# Reading a minibinder interface on a Chitiniphilus DUF3298 protein

The surface this binder covers is made mostly of loops, with acidic side chains lying beside phenylalanines. It belongs to a DUF3298 domain-containing protein from Chitiniphilus, and the sequence shown may be one domain of that protein.

Target sequence: MSLFIGDKEKFAIELASNEELGHKVGRLRIWLGDKYIGTFDDASIYSLVLMQLKNVLAKNLDVECLDFDDMVRVYDLIKSEKFDGAARYFLSLGDSFDDFSIVAFCKDGEVFFIWTLMDEHFFEYEDYPTGLQYSIVPVAYFSKVLSGFSRG

Starting binder, 69 residues: QSPDRFPIKRTPEELQEIAEKLAEAAANPRASLYGQNRRRLAKIYEYAQKNGVPFSPELVRRIERVLRQ

Here is the predicted structure of the unmutated complex.
């Protein structure tokens, strides 16, 4: 039975079982707007995932990012690497997340996630989310979930 | 437990094409997603070795060169 830290319709960290709570390595997925990234068929280093998520709070990007068309434009801007430091907005969470290309940044008290399943993805599941996805998570809530994960 | 750890059903030729693309993407340390693409390359290479998927000798040498850098 999986354990959720947070609300999967907003932002949550899912552990594959309650037995993994408090471990250093385990099976972890992340939920954003009722869709997930990651896989339980690979292992995650919990402290790495936590550190990389916390680092998003320091990655400010002042762009207009209100609707789906904006999300596509911002994702493409970052992926094109046409401005200095664009690559730092890619979120690297480790092996379990490598099927996804994930952009994350902060603007005006919100955490923005824009991601897609990559064409050459290694794993296949019936419910594996496809297409460009996005979610906006208030910083206060994001931080609360991360605190819950770290206390574990 | 986990019932399926395979790539999407792909021919050996398609797997070789994917590995060639990943080797190119993983060769340049200045490229976006460099670290991620190196991990993806290592994963498909390990899969191919374990499952007897025939990669050309040229591709094998290229992958091993890229993963050693």
């Amino acid at each position: 039975m999986s354990l959720f830290i947070g609300d999967k319709e907003k932002f949550a960290i899912e552990l594959a079982s309650n037995e993994e709570l408090g471990h250093k390595v385990g099976r972890l997925r992340i939920w954003l707007g009722d869709k997930y990234i990651g896989t339980f068929d690979d292992a995650s280093i919990y402290s790495l995932v936590l550190m990389q998520l916390k680092n998003v709070l320091a990655k400010n990007l002042d762009v207009e990012c209100l609707d789906f068309d904006d999300m596509v434009r911002v994702y493409d801007l970052i992926k094109s690497e046409k401005f200095d430091g664009a690559a730092r907005y890619f979120l690297s969470l480790g092996d379990s997340f490598d099927d996804f290309s994930i952009v994350a940044f902060c603007k005006d008290g919100e955490v923005f996630f824009i991601w897609t399943l990559m064409d050459e993805h290694f794993f296949e599941y019936e419910d594996y989310p496809t297409g460009l996805q996005y979610s906006i998570v208030p910083v206060a809530y994001f931080s609360k979930v991360l605190s819950g994960f770290s206390r574990g | 437990q986990s019932p399926d750890r395979f790539p999407i059903k792909r021919t050996p030729e398609e797997l070789q094409e994917i590995a060639e693309k990943l080797a190119e993407a993983a060769a340049n340390p200045r490229a976006s997603l460099y670290g991620q693409n190196r991990r993806r390359l290592a994963k498909i290479y390990e899969y191919a070795q374990k499952n007897g998927v025939p990669f050309s000798p040229e591709l094998v040498r290229r992958i091993e060169r890229v993963l050693r850098q």

All structures and binding effects here are computed predictions, not laboratory measurements.

Initially, the binder's second helix faces the target's Asp42, Asp95, Asp98 and Phe122, its first helix meets target Glu120, and the connecting loop touches target Glu81 and Phe90. Substitutions are always in the binder. Each mutant is compared with the parent sequence, the best design up to that point.

## K21Y and R39H

Q: What happens with tyrosine at 21 in helix 1 and histidine at 39 in helix 2?

A: Predicted affinity is far lower. Lys21 in the parent forms a salt bridge with target Glu120, while Arg39 pairs with target Asp95 and Asp98 and hydrogen-bonds to Ser92. The mutant cannot be placed reliably. Losing positive charge against an acidic surface is a plausible cause, though either substitution could be responsible.

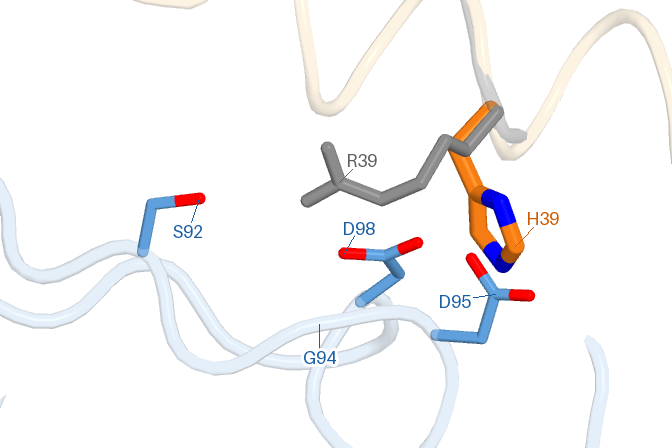
R39H near target Ser92, Asp95 and Asp98, with the mutant laid onto the earlier pose (old side chain gray, new orange, target residues blue). The close-ups each come from a single predicted structure, whose polar contacts are dashed; the text counts only contacts that most of the models share.

## D4L and R39Y

Q: How does the binder fare with leucine at 4 in the N-terminal loop and tyrosine at 39?

A: It is a poorer predicted binder. Tyr39 hydrogen-bonds to target Asp95 and rests on Asp98, but cannot reproduce arginine's salt bridges. The pose shifts, and binder Gln36 loses its hold on Asp98. Position 4 has no stable contact either way, so Tyr39 is the likelier cause.

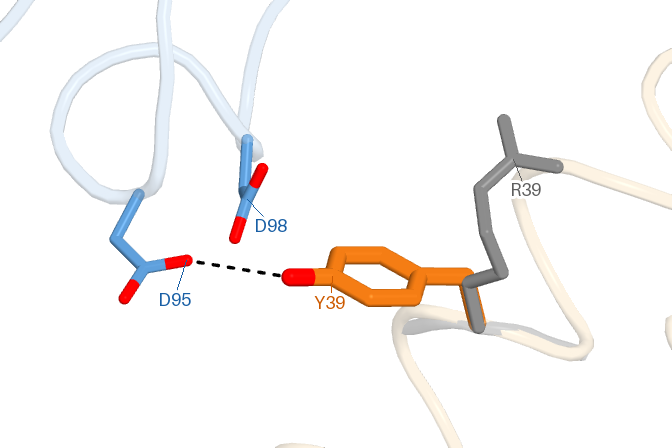
R39Y near target Asp95 and Asp98, with the old binder laid onto the new pose.

## I44V

Q: What follows from shortening Ile44 in helix 2 to valine?

A: The mutant outperforms the parent in silico. Isoleucine only grazes target Phe122, whereas valine packs against it, perhaps because the smaller side chain lets the ring settle closer. Binder Arg10 also gains a hydrogen bond to target His121. I44V joins the parent sequence.

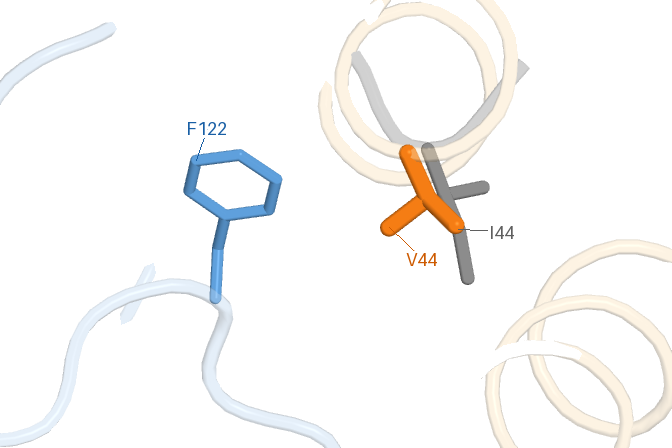
I44V beside target Phe122.

## S32M

Q: Does methionine at 32, in the loop before helix 2, make a difference?

A: Predicted affinity is essentially unchanged. Serine's hydrogen bond to the backbone of target Lys79 gives way to packing against Lys79, Glu81, Ala87 and Phe90. The loss and gain may cancel, and the parent keeps serine.

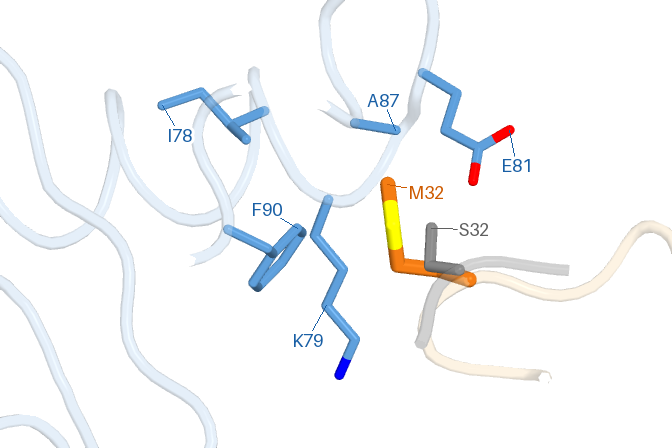
S32M among target Lys79, Glu81, Ala87 and Phe90.

## L15W and A31S

Q: What comes of tryptophan at 15 in helix 1, with serine at 31 in the following loop?

A: This mutant is a better predicted binder. Leu15 has no consistent contact, but the larger tryptophan reaches target Phe122. Binder Pro7 now packs there too, and Ile8 forms a backbone-to-backbone hydrogen bond with it, although Arg10 loses a hydrogen bond to target His121. Position 31 only brushes target Glu81 before and after, which suggests, without proving, that Trp15 matters more. Both substitutions are carried forward.

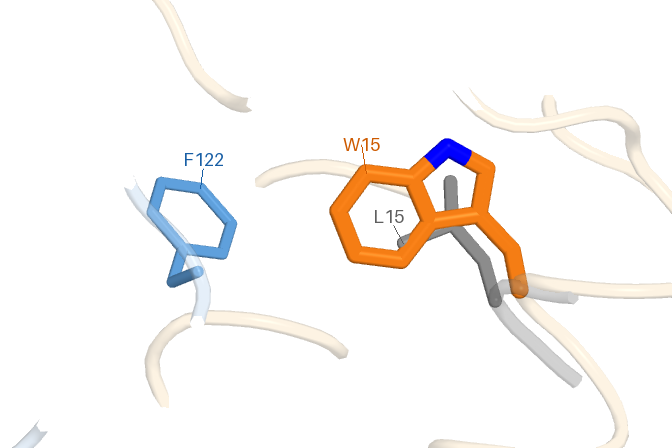
L15W beside target Phe122.

## R10Y and R40K

Q: What if Arg10 in the N-terminal loop becomes tyrosine and Arg40 in helix 2 becomes lysine?

A: The mutant underperforms badly in silico. Tyr10 keeps arginine's hydrogen bond to the backbone of target His121. Lys40 keeps one to the Asp98 backbone and touches Phe122, but loses the Glu120 backbone bond and the packing on Asp98 and Met118. The contacts implicate position 40, though the pair cannot be separated here.

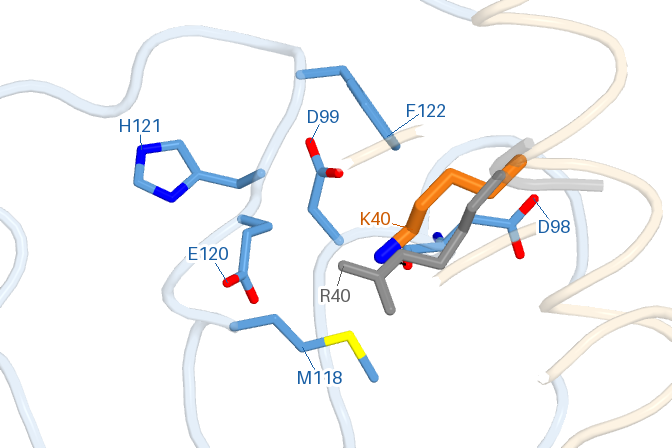
R40K among target Asp98, Met118, Glu120 and Phe122.

## K21A and R40H

Q: How do alanine at 21 and histidine at 40 compare with the parent?

A: Predicted affinity is much lower, and the binder adopts a different pose. Ala21 leaves target Glu120 for Leu21 and Val25. His40 abandons target Asp98, Met118 and Glu120 for Arg27, Asp42 and Ala43. These shorter, largely uncharged side chains apparently cannot hold the original arrangement.

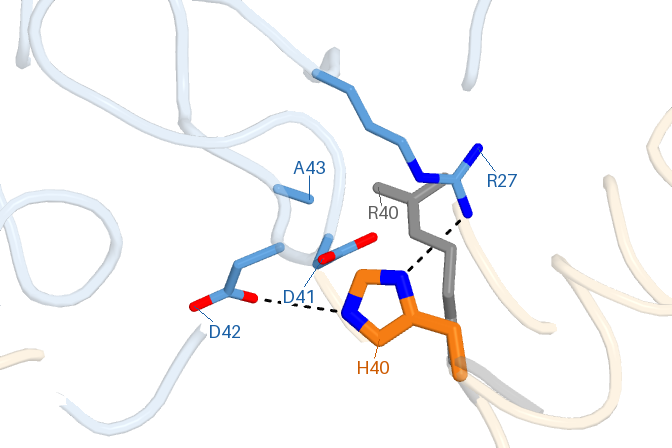
R40H near target Arg27, Asp42 and Ala43, with the old binder laid onto the new pose.

## P3I and K21R

Q: What is the effect of isoleucine at 3, near the N-terminus, and arginine at 21?

A: The mutant performs on a par with the parent in silico. Pro3 skims the target, while Ile3 packs against its Leu21, Arg27, Asp42 and Ala43. Arg21 forms a salt bridge with target Glu120, where lysine simply packs in this parent. The contacts do not explain why these gains bring no benefit, and neither substitution is kept.

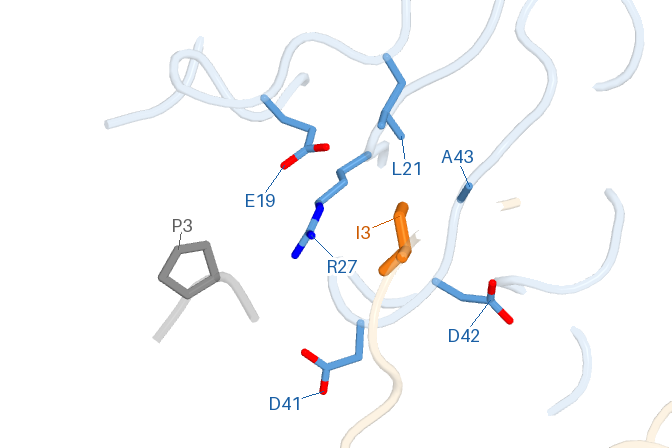
P3I near target Leu21, Arg27, Asp42 and Ala43, with the old binder laid onto the new pose.

## W15K and I18H

Q: What happens when helix 1 takes lysine at 15 and histidine at 18?

A: The result is a far poorer predicted binder. The parent's Trp15 packs against target Phe122 and its Ile18 against Glu120, but the mutant has no dependable pose. Making this helix face polar probably removes useful packing, with each substitution's share unknown.

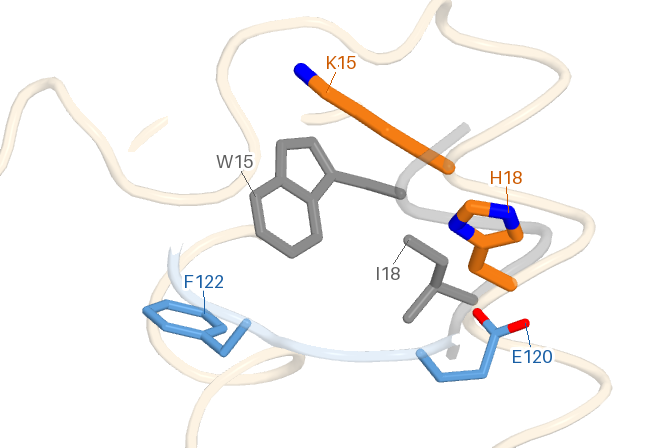
W15K and I18H near target Glu120 and Phe122.

## R10S and L22F

Q: How does serine at 10 work out alongside phenylalanine at 22 in helix 1?

A: Predicted affinity is sharply lower. Ser10 loses the hydrogen bond to the backbone of target His121. Phe22 packs on target Glu120 and Phe122, where leucine only grazes Glu120, but binder Trp15 loses its packing on Phe122 and Ile8 its backbone bond. The new ring may crowd the site, or Arg10 may be needed to position the loop.

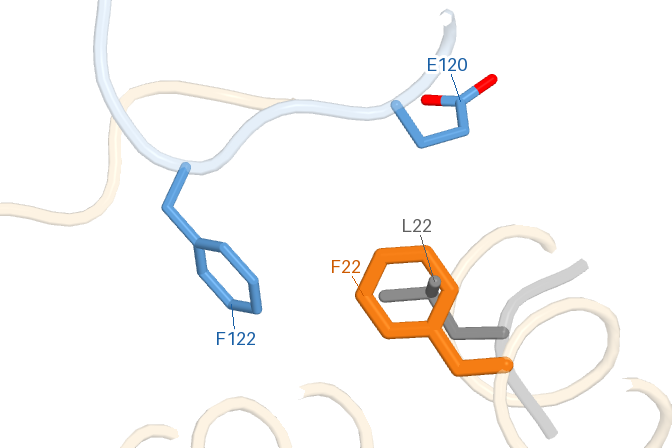
L22F beside target Glu120 and Phe122.

## V44A

Q: What does trimming Val44 to alanine do?

A: The mutant underperforms in silico, so valine stays. Alanine hardly reaches target Phe122, which valine packs against. Since isoleucine also does less well, the position seems to call for a particular size of side chain.

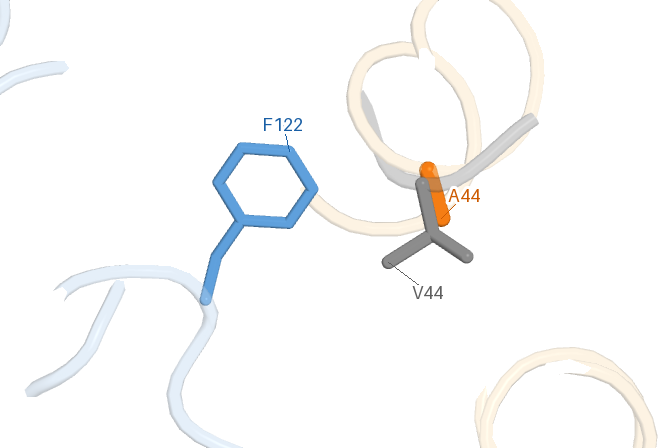
V44A beside target Phe122.

## P7V and R39Y

Q: How does tyrosine at 39 fare when paired with valine at 7 in the N-terminal loop?

A: Predicted affinity is lower. Val7 packs on target Phe122 as proline does, but Tyr39 gives up the salt bridges to target Asp95 and Asp98 and scarcely touches the latter. New contacts from binder Phe6 to target Asp41 and Glu124 do not compensate. Both Tyr39 mutants lose ground, suggesting that charge matters here, although neither isolates it.

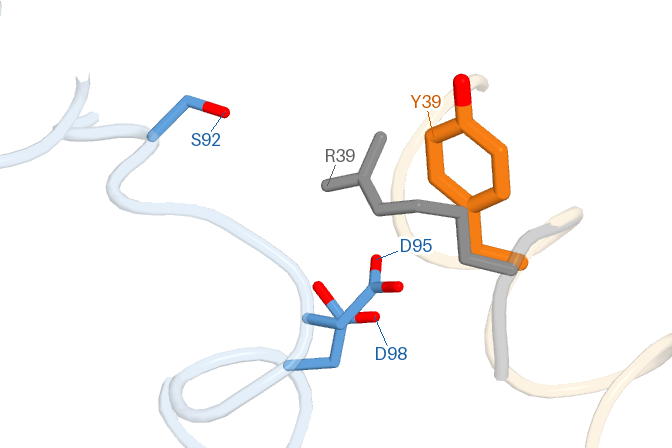
R39Y near target Ser92, Asp95 and Asp98.

## R5F and K43R

Q: What results from phenylalanine at 5 in the N-terminal loop and arginine at 43 in helix 2?

A: The mutant is a comparable predicted binder and is not adopted. Arg43 preserves lysine's salt bridge to target Asp42 and packing on Phe122 and Phe123, while dropping a hydrogen bond to the Asp95 backbone. Phe5 only skims target Asp41 and Phe123, whereas Arg5 packs on Asp41. The conserved charge and length at 43 may explain the tolerance.

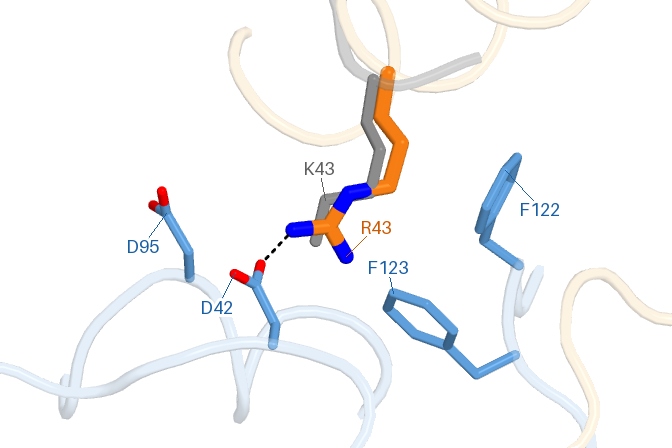
K43R among target Asp42, Asp95, Phe122 and Phe123.

## R62Y

Q: Does replacing Arg62 in helix 3 with tyrosine matter?

A: Predicted affinity stays about level. Neither side chain makes lasting contact with the target, which fits the lack of effect. The parent sequence stands.

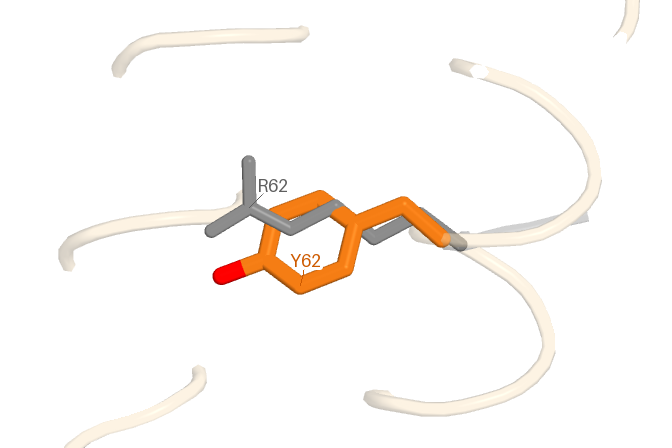
R62Y, with no target residue close enough to draw.

## R5W and S32A

Q: What do tryptophan at 5 and alanine at 32, both in loops, do together?

A: The mutant outperforms the parent in silico. Position 5 moves from target Asp41 to pack against Phe122 and Phe123, a natural setting for a broad aromatic ring. Ala32 loses serine's side-chain hydrogen bond to target Glu81 but keeps the backbone one, and packs on Glu81, Ala87 and Phe90. Binder Lys21 gains a salt bridge to target Glu120, and Arg40 a hydrogen bond to the Asp119 backbone. Credit cannot be divided, and both substitutions enter the parent sequence.

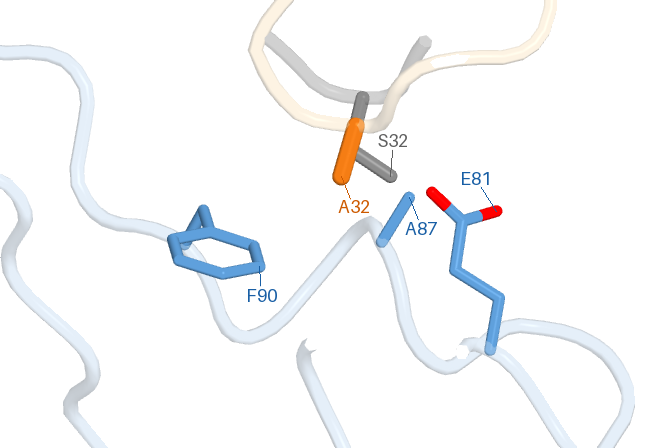
S32A among target Glu81, Ala87 and Phe90.

## Y47L

Q: What happens when Tyr47 in helix 2 becomes leucine?

A: This substitution alone gives a much poorer predicted binder. Tyrosine packs on target Phe122, while leucine finds no stable contact. Binder Trp5, Pro7 and Ile8 also lose interactions with Phe122, so the tyrosine ring appears to support the whole cluster around it.

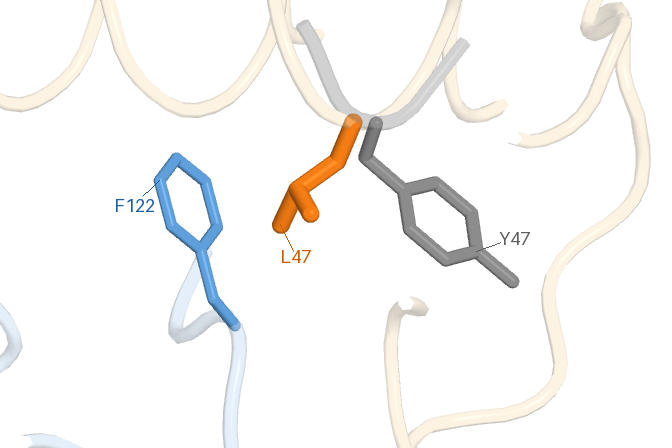
Y47L beside target Phe122.

## R10K and K43Q

Q: How does the binder respond to lysine at 10 and glutamine at 43?

A: It underperforms severely in silico, with no reliable pose. In the parent, Arg10 hydrogen-bonds to the backbone of target His121, and Lys43 pairs with Asp42 while packing on Phe122. Neutral glutamine cannot form that salt bridge, a plausible cause, though Lys10 may contribute.

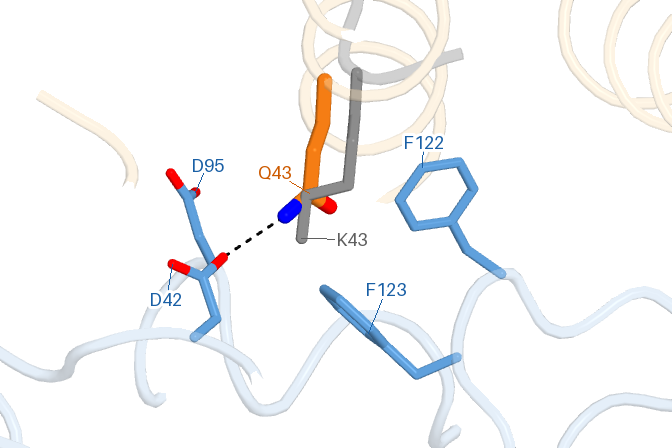
K43Q near target Asp42, Asp95, Phe122 and Phe123.

## R40K

Q: What does lysine at 40 do on its own?

A: Predicted affinity is lower. Lysine still packs on target Asp98 and gains a salt bridge to Asp99, but loses Met118 and hydrogen-bonds to the backbone of Glu120 instead of Asp119. Charge alone seems insufficient: arginine's flat guanidinium group probably fits this site better.

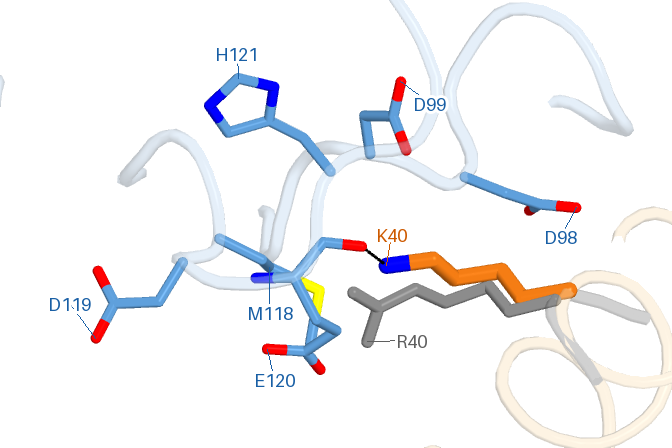
R40K among target Asp98, Asp99, Met118, Asp119 and Glu120.

## R30W and R40F

Q: What comes of tryptophan at 30, in the loop after helix 1, and phenylalanine at 40?

A: Predicted affinity is far lower, and no trustworthy pose emerges. Arg30 only brushes target Glu81, whereas Arg40 packs on Asp98 and Met118 and bonds to the Asp119 backbone. Phenylalanine offers neither charge nor a side-chain hydrogen bond, making it the likelier, though unproven, cause.

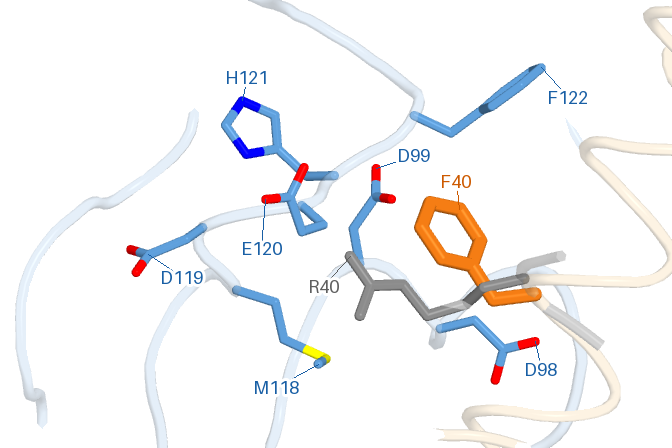
R40F near target Asp98, Met118 and Asp119.

## What this target wants from a binder

The best design carries R5W, L15W, A31S, S32A and I44V. It is a far better predicted binder than the starting design, and its interface is modelled with confidence.

Final binder: QSPDWFPIKRTPEEWQEIAEKLAEAAANPRSALYGQNRRRLAKVYEYAQKNGVPFSPELVRRIERVLRQ

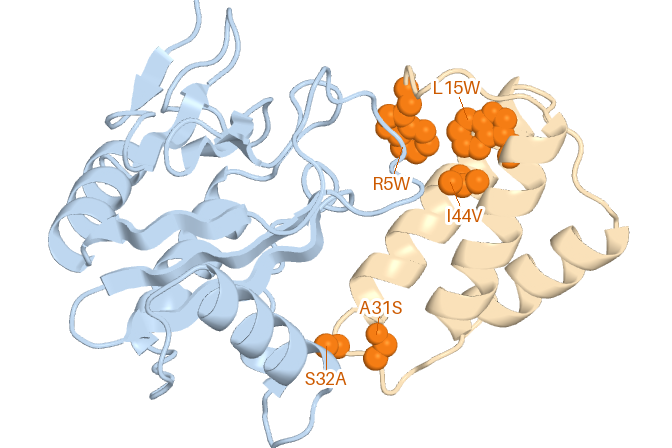
The whole final complex, with the target pale blue, the binder pale orange and side chains that differ from the start as orange spheres.

The predictions favor a close-fitting cluster around target Phe122, made of binder Trp5, Pro7, Trp15, Val44 and Tyr47, with a backbone hydrogen bond from Ile8. Single substitutions support valine over isoleucine or alanine at 44, and tyrosine over leucine at 47. The evidence for the tryptophans comes from paired changes.

Against the acidic loops, they favor arginine at 39 for target Asp95 and Asp98, arginine specifically at 40 for Asp98, Met118 and the nearby backbone, and lysine or arginine at 43 for Asp42. Binder Arg10 by target His121, and Ile18 and a basic residue at 21 by Glu120, are worth retaining, although none is tested alone. Position 32, by target Glu81 and Phe90, accepts several side chains.

The predictions argue against removing the positive charges of helix 2, making the packing face of helix 1 polar, or adding contacts at the expense of the cluster around target Phe122.